Target, a muconolactone isomerase domain-containing protein from an uncultured Rubrobacteraceae bacterium: MAIWAGFGYANDAIGGRVLRFMVSFVYKDGTTGEDIQPLVPDEQARVKELREQGIVEELFLASDRSRGWFVMRRESEDAVREATASLPLSRFWEVTNTSIFDAQPA

Starting nanobody (VHH): EVQLVESGGGLVQPGGSLRLSCAASGSISISSWRAWYRQAPGKGRELVAGISASGKIHYADSVKGRFTISRDNAKNTLYLQMNSLRPEDTAVYYCAFVEVGEGILPYEVYWGQGTLVTVSS

In silico complex, binder last:
């Protein structure tokens, strides 16, 4: 039996509105390991900075390493796009953003 | 399983030279990006020089003409010859190997523990 608690949305602002996004990326056709390898250390450092700032909550990579997903928290999709653009590898990505929220825990 | 060990750091006067070595133990693909990074006190880590599997070399603008990266694949060793050293070259120098993973995404980054270079008069 499924029980609905009557709350479909919660506002979790801290000094302002904070939204959560799933940022999905795939590598553009023609991208090579030699394009990417020199940028990987700086990419990892920037992801670490974004985690420390509370902007990146999660990063998932497909097991075949062809694509990935960030969970990001920012005040708008434009702010999420800005954070994504600060990643050195983002120039090689095709990106799709989806606004998300936590489903009611089971 | 893979360890990188830097050596060759030390104290040197401006205009002097040092040669850094990075010896790798364990199995590392010859198809790796191999590079030197440095981190000065209170600053972020920056790329100094790198060499790709195909032999393409990149230098930071600040070291071009003064530093030379090289490798010995038989010894699995990376080198950095640093000439005409300046006080702003003072940093901990790290070697990094970025291995190619399956597909196009390299996910193995190995770091050494670093070797200190101090350039002081």
């Amino acid at each position: 039996m499924a029980i609905w608690a009557g709350f479909g949305y919660a506002n979790d602002a801290i000094g302002g509105r904070v939204l959560r996004f799933m940022v999905s990326f795939v590598y553009k056709d023609g991208t090579t390991g030699e394009d990417i390898q020199p940028l990987v250390p700086d990419e990892q450092a920037r992801v670490k900075e974004l985690r420390e700032q509370g902007i990146v909550e999660e990063l998932f990579l497909a097991s075949d390493r062809s694509r990935g997903w960030f969970v990001m928290r920012r005040e708008s999709e434009d702010a999420v796009r800005e954070a994504t653009a600060s990643l050195p590898l983002s120039r090689f990505w095709e990106v799709t953003n989806t606004s998300i929220f936590d489903a009611q825990p089971a | 399983e893979v360890q990188l060990v830097e050596s060759g750091g030390g104290l040197v006067q401006p205009g002097g030279s040092l040669r850094l070595s990075c010896a790798a133990s364990g199995s590392i693909s010859i198809s790796s990006w191999r590079a030197w990074y440095r981190q000065a006190p209170g600053k972020g880590r920056e790329l100094v020089a790198g060499i790709s599997a195909s032999g393409k070399i990149h230098y930071a603008d600040s070291v071009k003409g003064r530093f030379t990266i090289s490798r010995d694949n038989a010894k699995n060793t990376l080198y950095l010859q640093m000439n005409s050293l300046r006080p702003e070259d003072t940093a901990v120098y790290y070697c990094a190997f970025v291995e190619v993973g399956e597909g196009i995404l390299p996910y193995e980054v190995y770091w050494g523990q670093g070797t200190l270079v101090t350039v002081s008069s």

The site centered on a helical stretch of the target carrying Glu34, Ile36, Gln37, Pro38, Val40 and Pro41, flanked by strand residue Tyr27 and loop residues Thr31 and Arg65. The nanobody's CDR3 supplied most of the contacts, while CDR1 lay against the helix, CDR2 reached Glu34, and framework residues met Pro41. Residues are numbered sequentially along each chain, not by an antibody scheme. All structures were generated by a model and all binding effects were predicted from them; nothing was measured.

## Mutant 1: S31Q + S32D

Both CDR1 serines only grazed target Gln37. With glutamine and aspartate in their place, the mutant ranked lower than the starting design, which remained the current lead. No reliable pose emerged, and such light original contacts did not explain the loss.

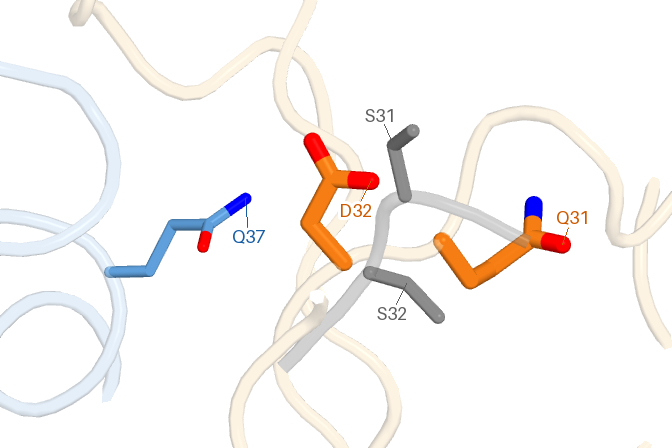
S31Q + S32D near target Gln37, laid onto the earlier pose, with old side chains gray, new ones orange and target residues blue. Each close-up shows one of several predicted models, with close polar atoms joined by dashes; a bond that most other predictions lack is treated as absent in the text.

## Mutant 2: S32Q + E99Q

Ser32 in CDR1 and Glu99 in CDR3 each brushed target Gln37. Changing both to glutamine gave a poorer predicted binder that could not be placed with confidence. These residues may have mattered more for loop shape than for direct contact, although their effects could not be separated.

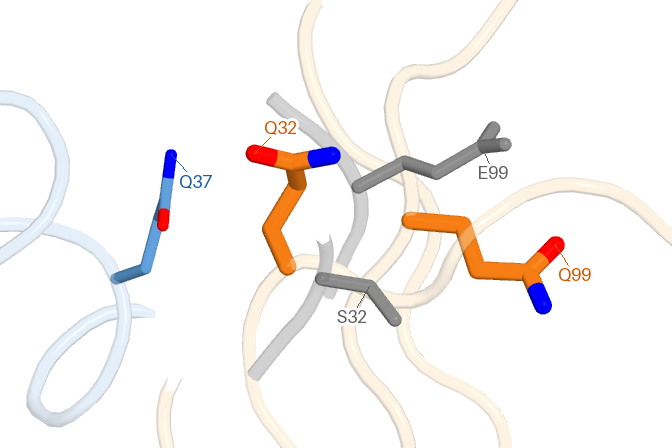
S32Q + E99Q beside target Gln37.

## Mutant 3: V98S + L105M

In CDR3, Val98 packed against target Gln37, Val40 and Pro41, and Leu105 against Tyr27 and Arg65. The mutant came out far behind in the prediction, without a dependable pose. Serine removed nonpolar surface facing the helix and methionine was more flexible than leucine, so either could have loosened the fit.

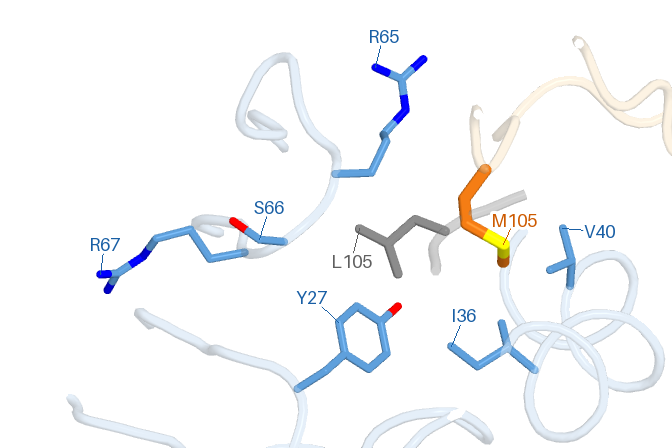
L105M with target Tyr27, Arg65 and neighboring residues.

## Mutant 4: I104L

Ile104 in CDR3 rested on target Tyr27 and Thr31. Its isomer leucine made a better predicted binder, which became the current lead.

Leu104 kept both contacts and also reached target Thr32 and Ile36. Moving the branch point one carbon outward probably let it fill the space between the target's loop and helix more fully. Nearby, binder Pro106 traded target Ile36 for Arg65, and binder Tyr107 traded Arg65 for Val40. Framework Arg45 lost its hydrogen bond to the backbone of target Pro41.

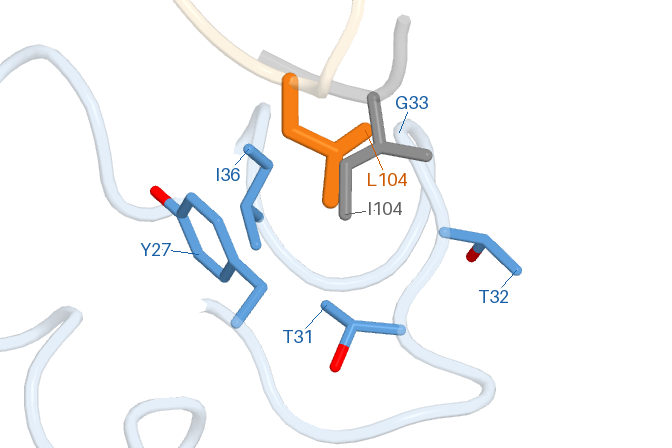
I104L among target Tyr27, Thr31, Thr32, Gly33 and Ile36.

## Mutant 5: G103S

Gly103 in CDR3 made only glancing contact with target Tyr27 and Arg65. The serine mutant ranked about level with the current lead and was not carried forward. Ser103 lay against Arg65, which suggested room for a small side chain but little benefit from this one.

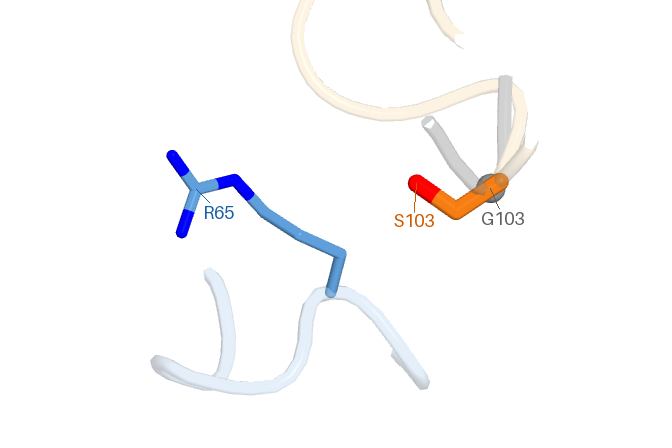
G103S next to target Arg65.

## Mutant 6: S54D + Y107L

Ser54 in CDR2 formed hydrogen bonds with target Glu34, including one through its backbone, and Tyr107 in CDR3 leaned on target Val40. The mutant was expected to be a far weaker binder, and its pose was uncertain. Aspartate would probably repel the negatively charged Glu34, but losing the aromatic ring at 107 may also have contributed.

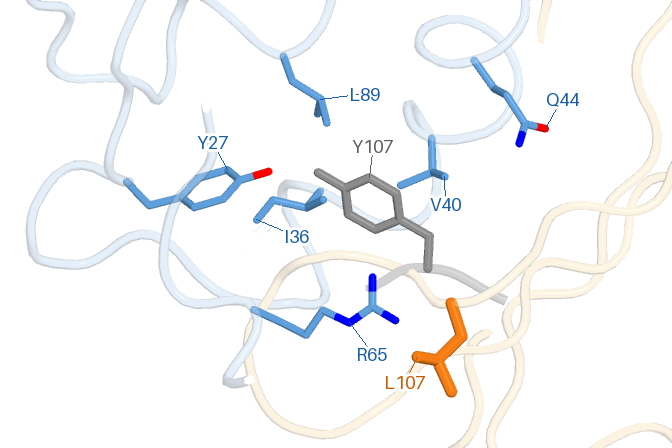
Y107L with target Val40, Gln44, Leu89 and surrounding residues.

## Mutant 7: S54G + L104R

Ser54 was hydrogen-bonded to target Glu34, while Leu104 nestled among target Tyr27, Thr31, Thr32 and Ile36. This pair of mutations ranked far lower than the current lead.

Gly54 retained only the backbone hydrogen bond. Arg104 gave up the leucine's packing and merely skimmed target Gly33, and binder Val100 lost touch with target Ile36. A long, charged side chain seemed ill suited to this largely nonpolar niche, though the change at 54 could have shared the blame.

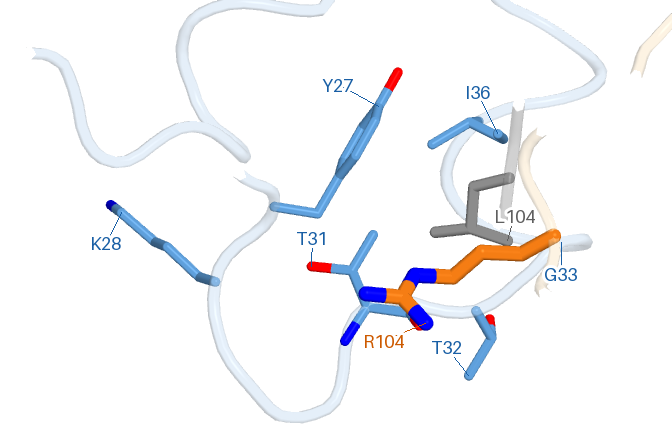
L104R with target Tyr27, Thr31, Thr32, Gly33 and Ile36.

## Mutant 8: V98Y

Val98 sat against the target helix at Gln37, Val40 and Pro41. Tyrosine here produced a much poorer predicted binder, with no trustworthy pose. The large ring probably did not fit where the nanobody lay close to the helix. Together with mutant 3, this hinted at a need for a compact, nonpolar residue.

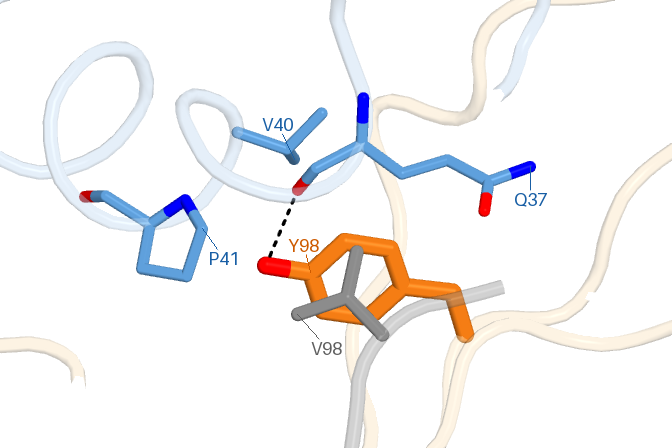
V98Y facing target Gln37, Val40 and Pro41.

## Mutant 9: W33D + P106E

Trp33 in CDR1 covered target Gln37 and Pro38, and Pro106 in CDR3 touched target Arg65. Making both acidic left the mutant far behind in the prediction, and no binding arrangement was well supported. Aspartate could not replace the broad tryptophan surface and may have brought a like charge near target Glu34. The effect of Glu106 could not be judged separately.

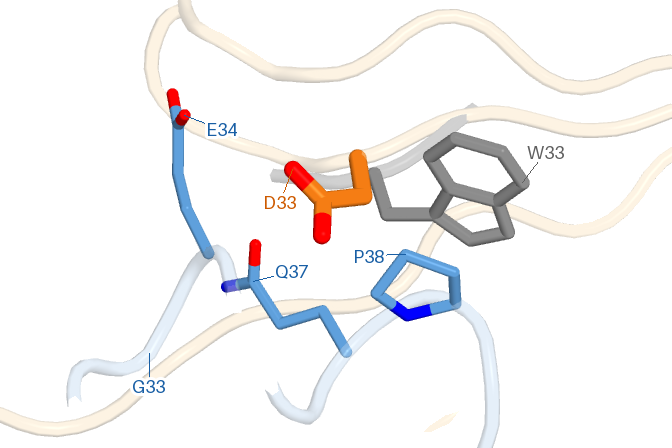
W33D laid onto the earlier pose, with target Gly33, Glu34, Gln37 and Pro38.

## Mutant 10: L105G

Leu105 lay against target Tyr27 and Arg65. Without this side chain, the nanobody was expected to be a weaker binder.

Gly105 scarcely reached Arg65, and the pose shifted. Binder Ser52 gained a hydrogen bond to target Glu34, but binder Ser31 and Val98 lost their links to target Gln37, as did binder Val100 to Ile36. A bulky side chain at 105 appeared to help hold the whole interface in register.

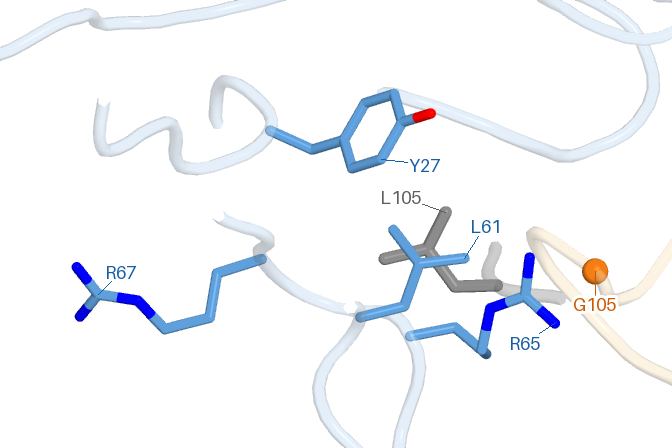
L105G with target Tyr27, Leu61, Arg65 and Arg67.

## Mutant 11: S54R + P106D

Ser54 made hydrogen bonds to acidic target Glu34, and Pro106 rested on basic target Arg65. The double mutant came out ahead in the prediction and took over as the current lead.

Arg54 packed against Glu34 and formed a salt bridge with it, while Asp106 kept the contact with Arg65. Along the target helix, binder Trp33 reached Pro41, Val100 reached Gly33, and the Val98 backbone formed a hydrogen bond with Gln37. Each new side chain faced an opposite charge, a plausible source of the gain, but neither was tested alone.

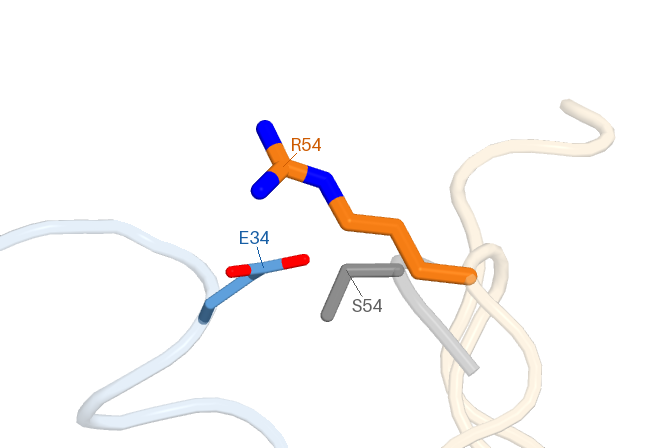
S54R beside target Glu34.

## Mutant 12: G103T + L105F

In the current lead, Gly103 had no lasting target contact, whereas Leu105 occupied a pocket lined by target Phe25, Tyr27, Leu61, Arg65 and Arg67. The mutant ranked higher and became the new lead.

Thr103 settled against Arg65, Phe105 met the same residues as leucine had, and binder Asp106 now formed a salt bridge with Arg65. A phenyl ring may have suited the pocket's aromatic and arginine side chains. However, threonine could also have helped position the loop, so the credit belonged to the pair.

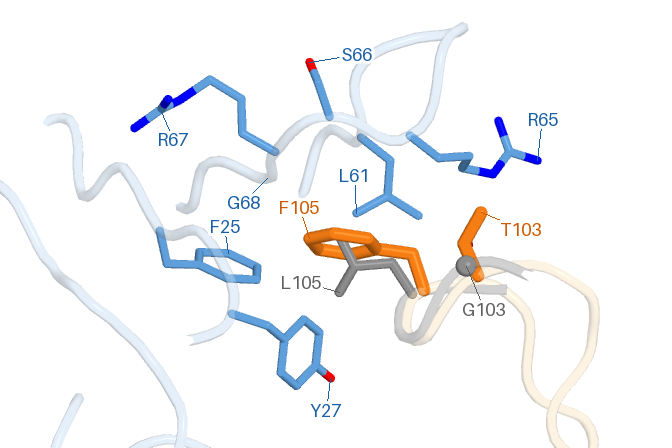
G103T + L105F with target Phe25, Tyr27, Leu61, Arg65 and Arg67.

## Mutant 13: V109F

Val109, late in CDR3, contacted target Val40, Pro41 and Gln44. Enlarging it to phenylalanine gave a far poorer predicted binder. Phe109 touched the same residues, and binder Trp33 lost target Pro41. The ring may have nudged the nanobody away from the helix, but these modest contact changes did not account for so large a drop.

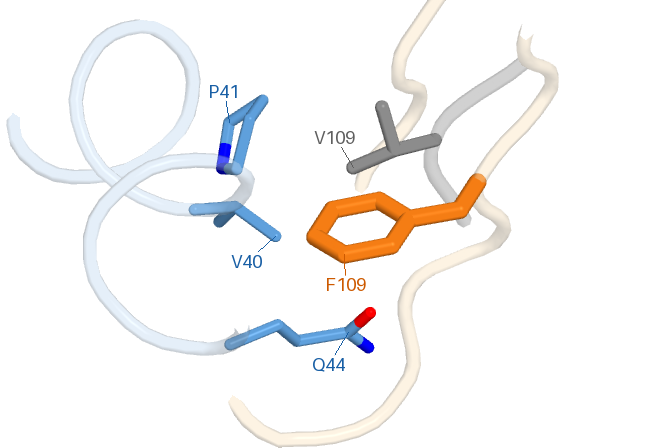
V109F against target Val40, Pro41 and Gln44.

## Mutant 14: W33S + L104P

Trp33 spanned target Gln37, Pro38 and Pro41, and Leu104 filled the niche formed by target Tyr27, Thr31, Thr32 and Ile36. The mutant ranked far lower, and the model found no convincing pose. Both substitutions removed nonpolar bulk, probably weakening separate parts of the interface at once.

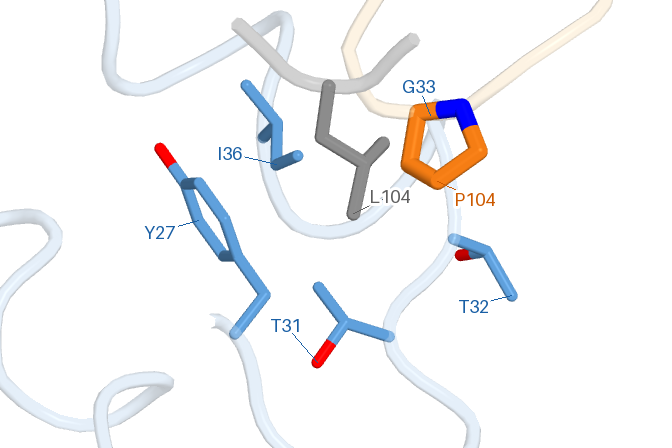
L104P with target Tyr27, Thr31, Thr32, Gly33 and Ile36.

## Mutant 15: L104P

Here proline alone replaced Leu104, which touched target Tyr27, Thr31, Thr32 and Ile36. The mutant came out behind the current lead in the prediction.

Pro104 kept Tyr27 and Thr31 but fell short of Thr32 and Ile36, and binder Thr103 lost target Arg65. Proline's short reach and constrained backbone were the likely causes. The loss was smaller than in mutant 14, implying that Trp33 made a contribution of its own.

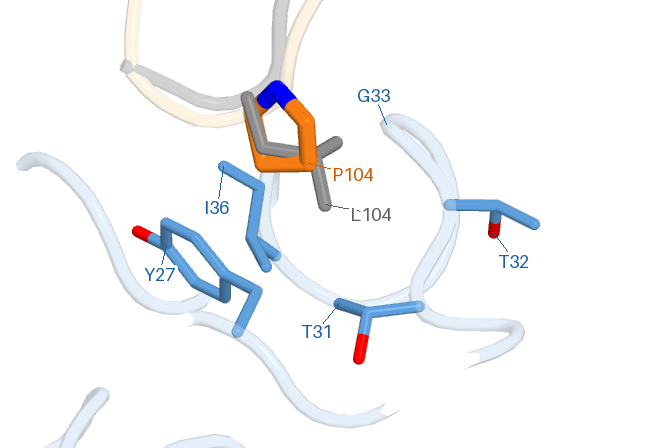
L104P among target Tyr27, Thr31, Thr32, Gly33 and Ile36.

## Mutant 16: R54S + L104P

This mutant restored serine in place of Arg54, the salt-bridge partner of target Glu34, and again put proline in the niche held by Leu104. It was expected to be a much weaker binder than the current lead.

Binder Ser54 and Ser52 formed hydrogen bonds with Glu34, but Pro104 had no stable contact. Binder Ser31 lost its backbone hydrogen bond to target Gln37, and binder Val109 left Pro41. The steeper fall than with L104P alone suggested that Arg54 helped anchor the nanobody, at least when position 104 was compromised.

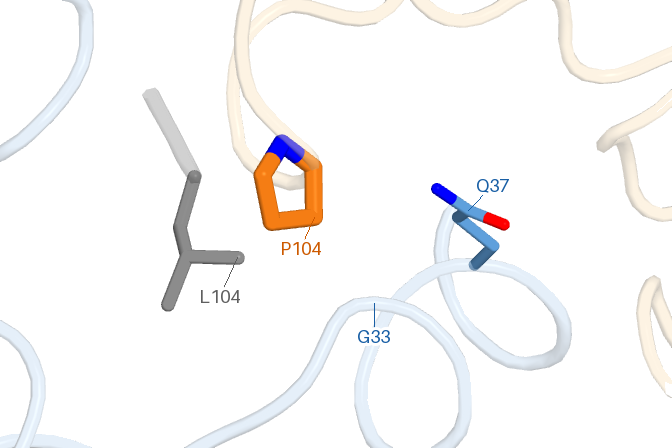
L104P with target Gly33 and Gln37, the old binder laid onto the new pose.

## Mutant 17: L104A + Y107V

Leu104 bridged target Tyr27, Thr31, Thr32 and Ile36, while Tyr107 now extended across target Val40, Gln44 and Leu89. Shortening both yielded a poorer predicted binder.

Ala104 retained only Tyr27 and Val107 only Val40, and binder Val109 lost target Pro41 and Gln44. A new hydrogen bond from binder Thr103 to the backbone of target Arg65 apparently did not make up for the reduced packing.

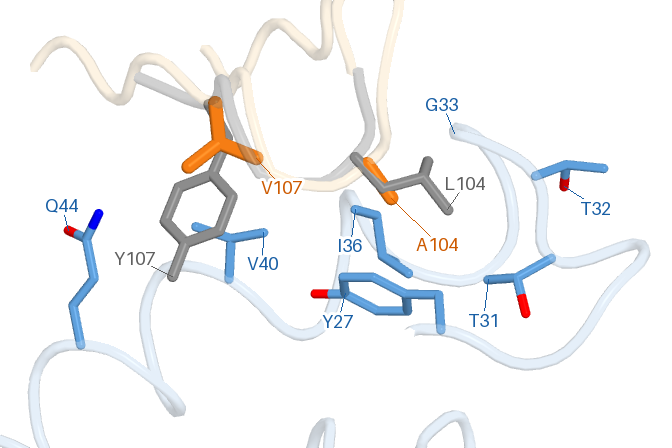
L104A + Y107V with target Tyr27, Thr31, Thr32, Ile36, Val40 and Gln44.

## Mutant 18: E99K

Glu99 in CDR3 lay at the margin of the interface, just touching target Gln37. With its charge reversed, the mutant ranked lower and was not retained.

Lys99 made equally faint contact. The backbone of binder Val100 gained a hydrogen bond to Gln37, but binder Trp33 lost target Pro41, and binder Val109 lost Val40 and Pro41. The effect was probably indirect, through the seating of CDR3 on the helix.

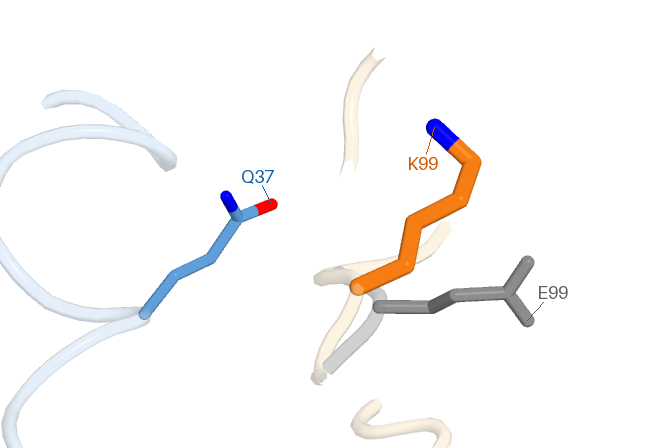
E99K near target Gln37.

## The best design and what the target favored

Mutant 12 was the best design overall. It carried S54R + G103T + I104L + L105F + P106D, had a confidently modelled interface, and ranked far higher than the starting nanobody.

Final sequence: EVQLVESGGGLVQPGGSLRLSCAASGSISISSWRAWYRQAPGKGRELVAGISARGKIHYADSVKGRFTISRDNAKNTLYLQMNSLRPEDTAVYYCAFVEVGETLFDYEVYWGQGTLVTVSS

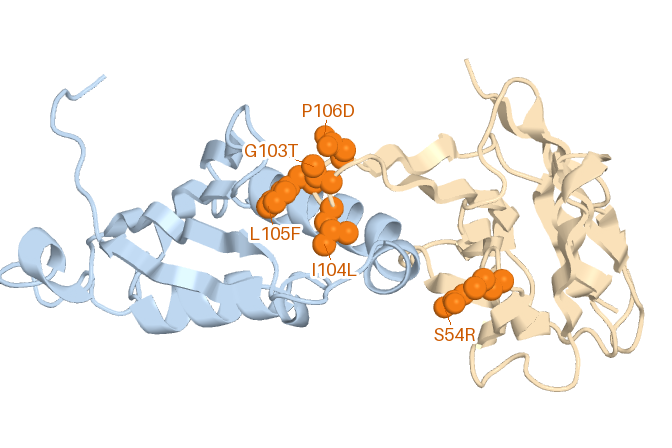
The whole final complex, with the target pale blue, the binder pale orange and side chains that differ from the start as orange spheres.

The predictions favored closely fitted nonpolar packing, supported by complementary charges. Leucine was the best residue tried at binder position 104, between target Tyr27, Thr31, Thr32 and Ile36. Position 105 needed bulk for the pocket around target Phe25, Tyr27 and Leu61, with phenylalanine favored in combination with Thr103. Along the target helix, the preferred binder kept compact valines at 98 and 109 and the broad ring of Trp33. Tyr107 probably helped too, though it was never changed alone. Binder Arg54 opposite target Glu34, and binder Asp106 opposite target Arg65, supplied the charge pairing.

The predictions argued against aromatic rings at binder positions 98 and 109, shortened side chains at 33, 104 and 105, and lysine at 99. On the less certain evidence of double mutants, they also disfavored arginine at 104, an acid at 54, and larger polar residues at 31 and 32.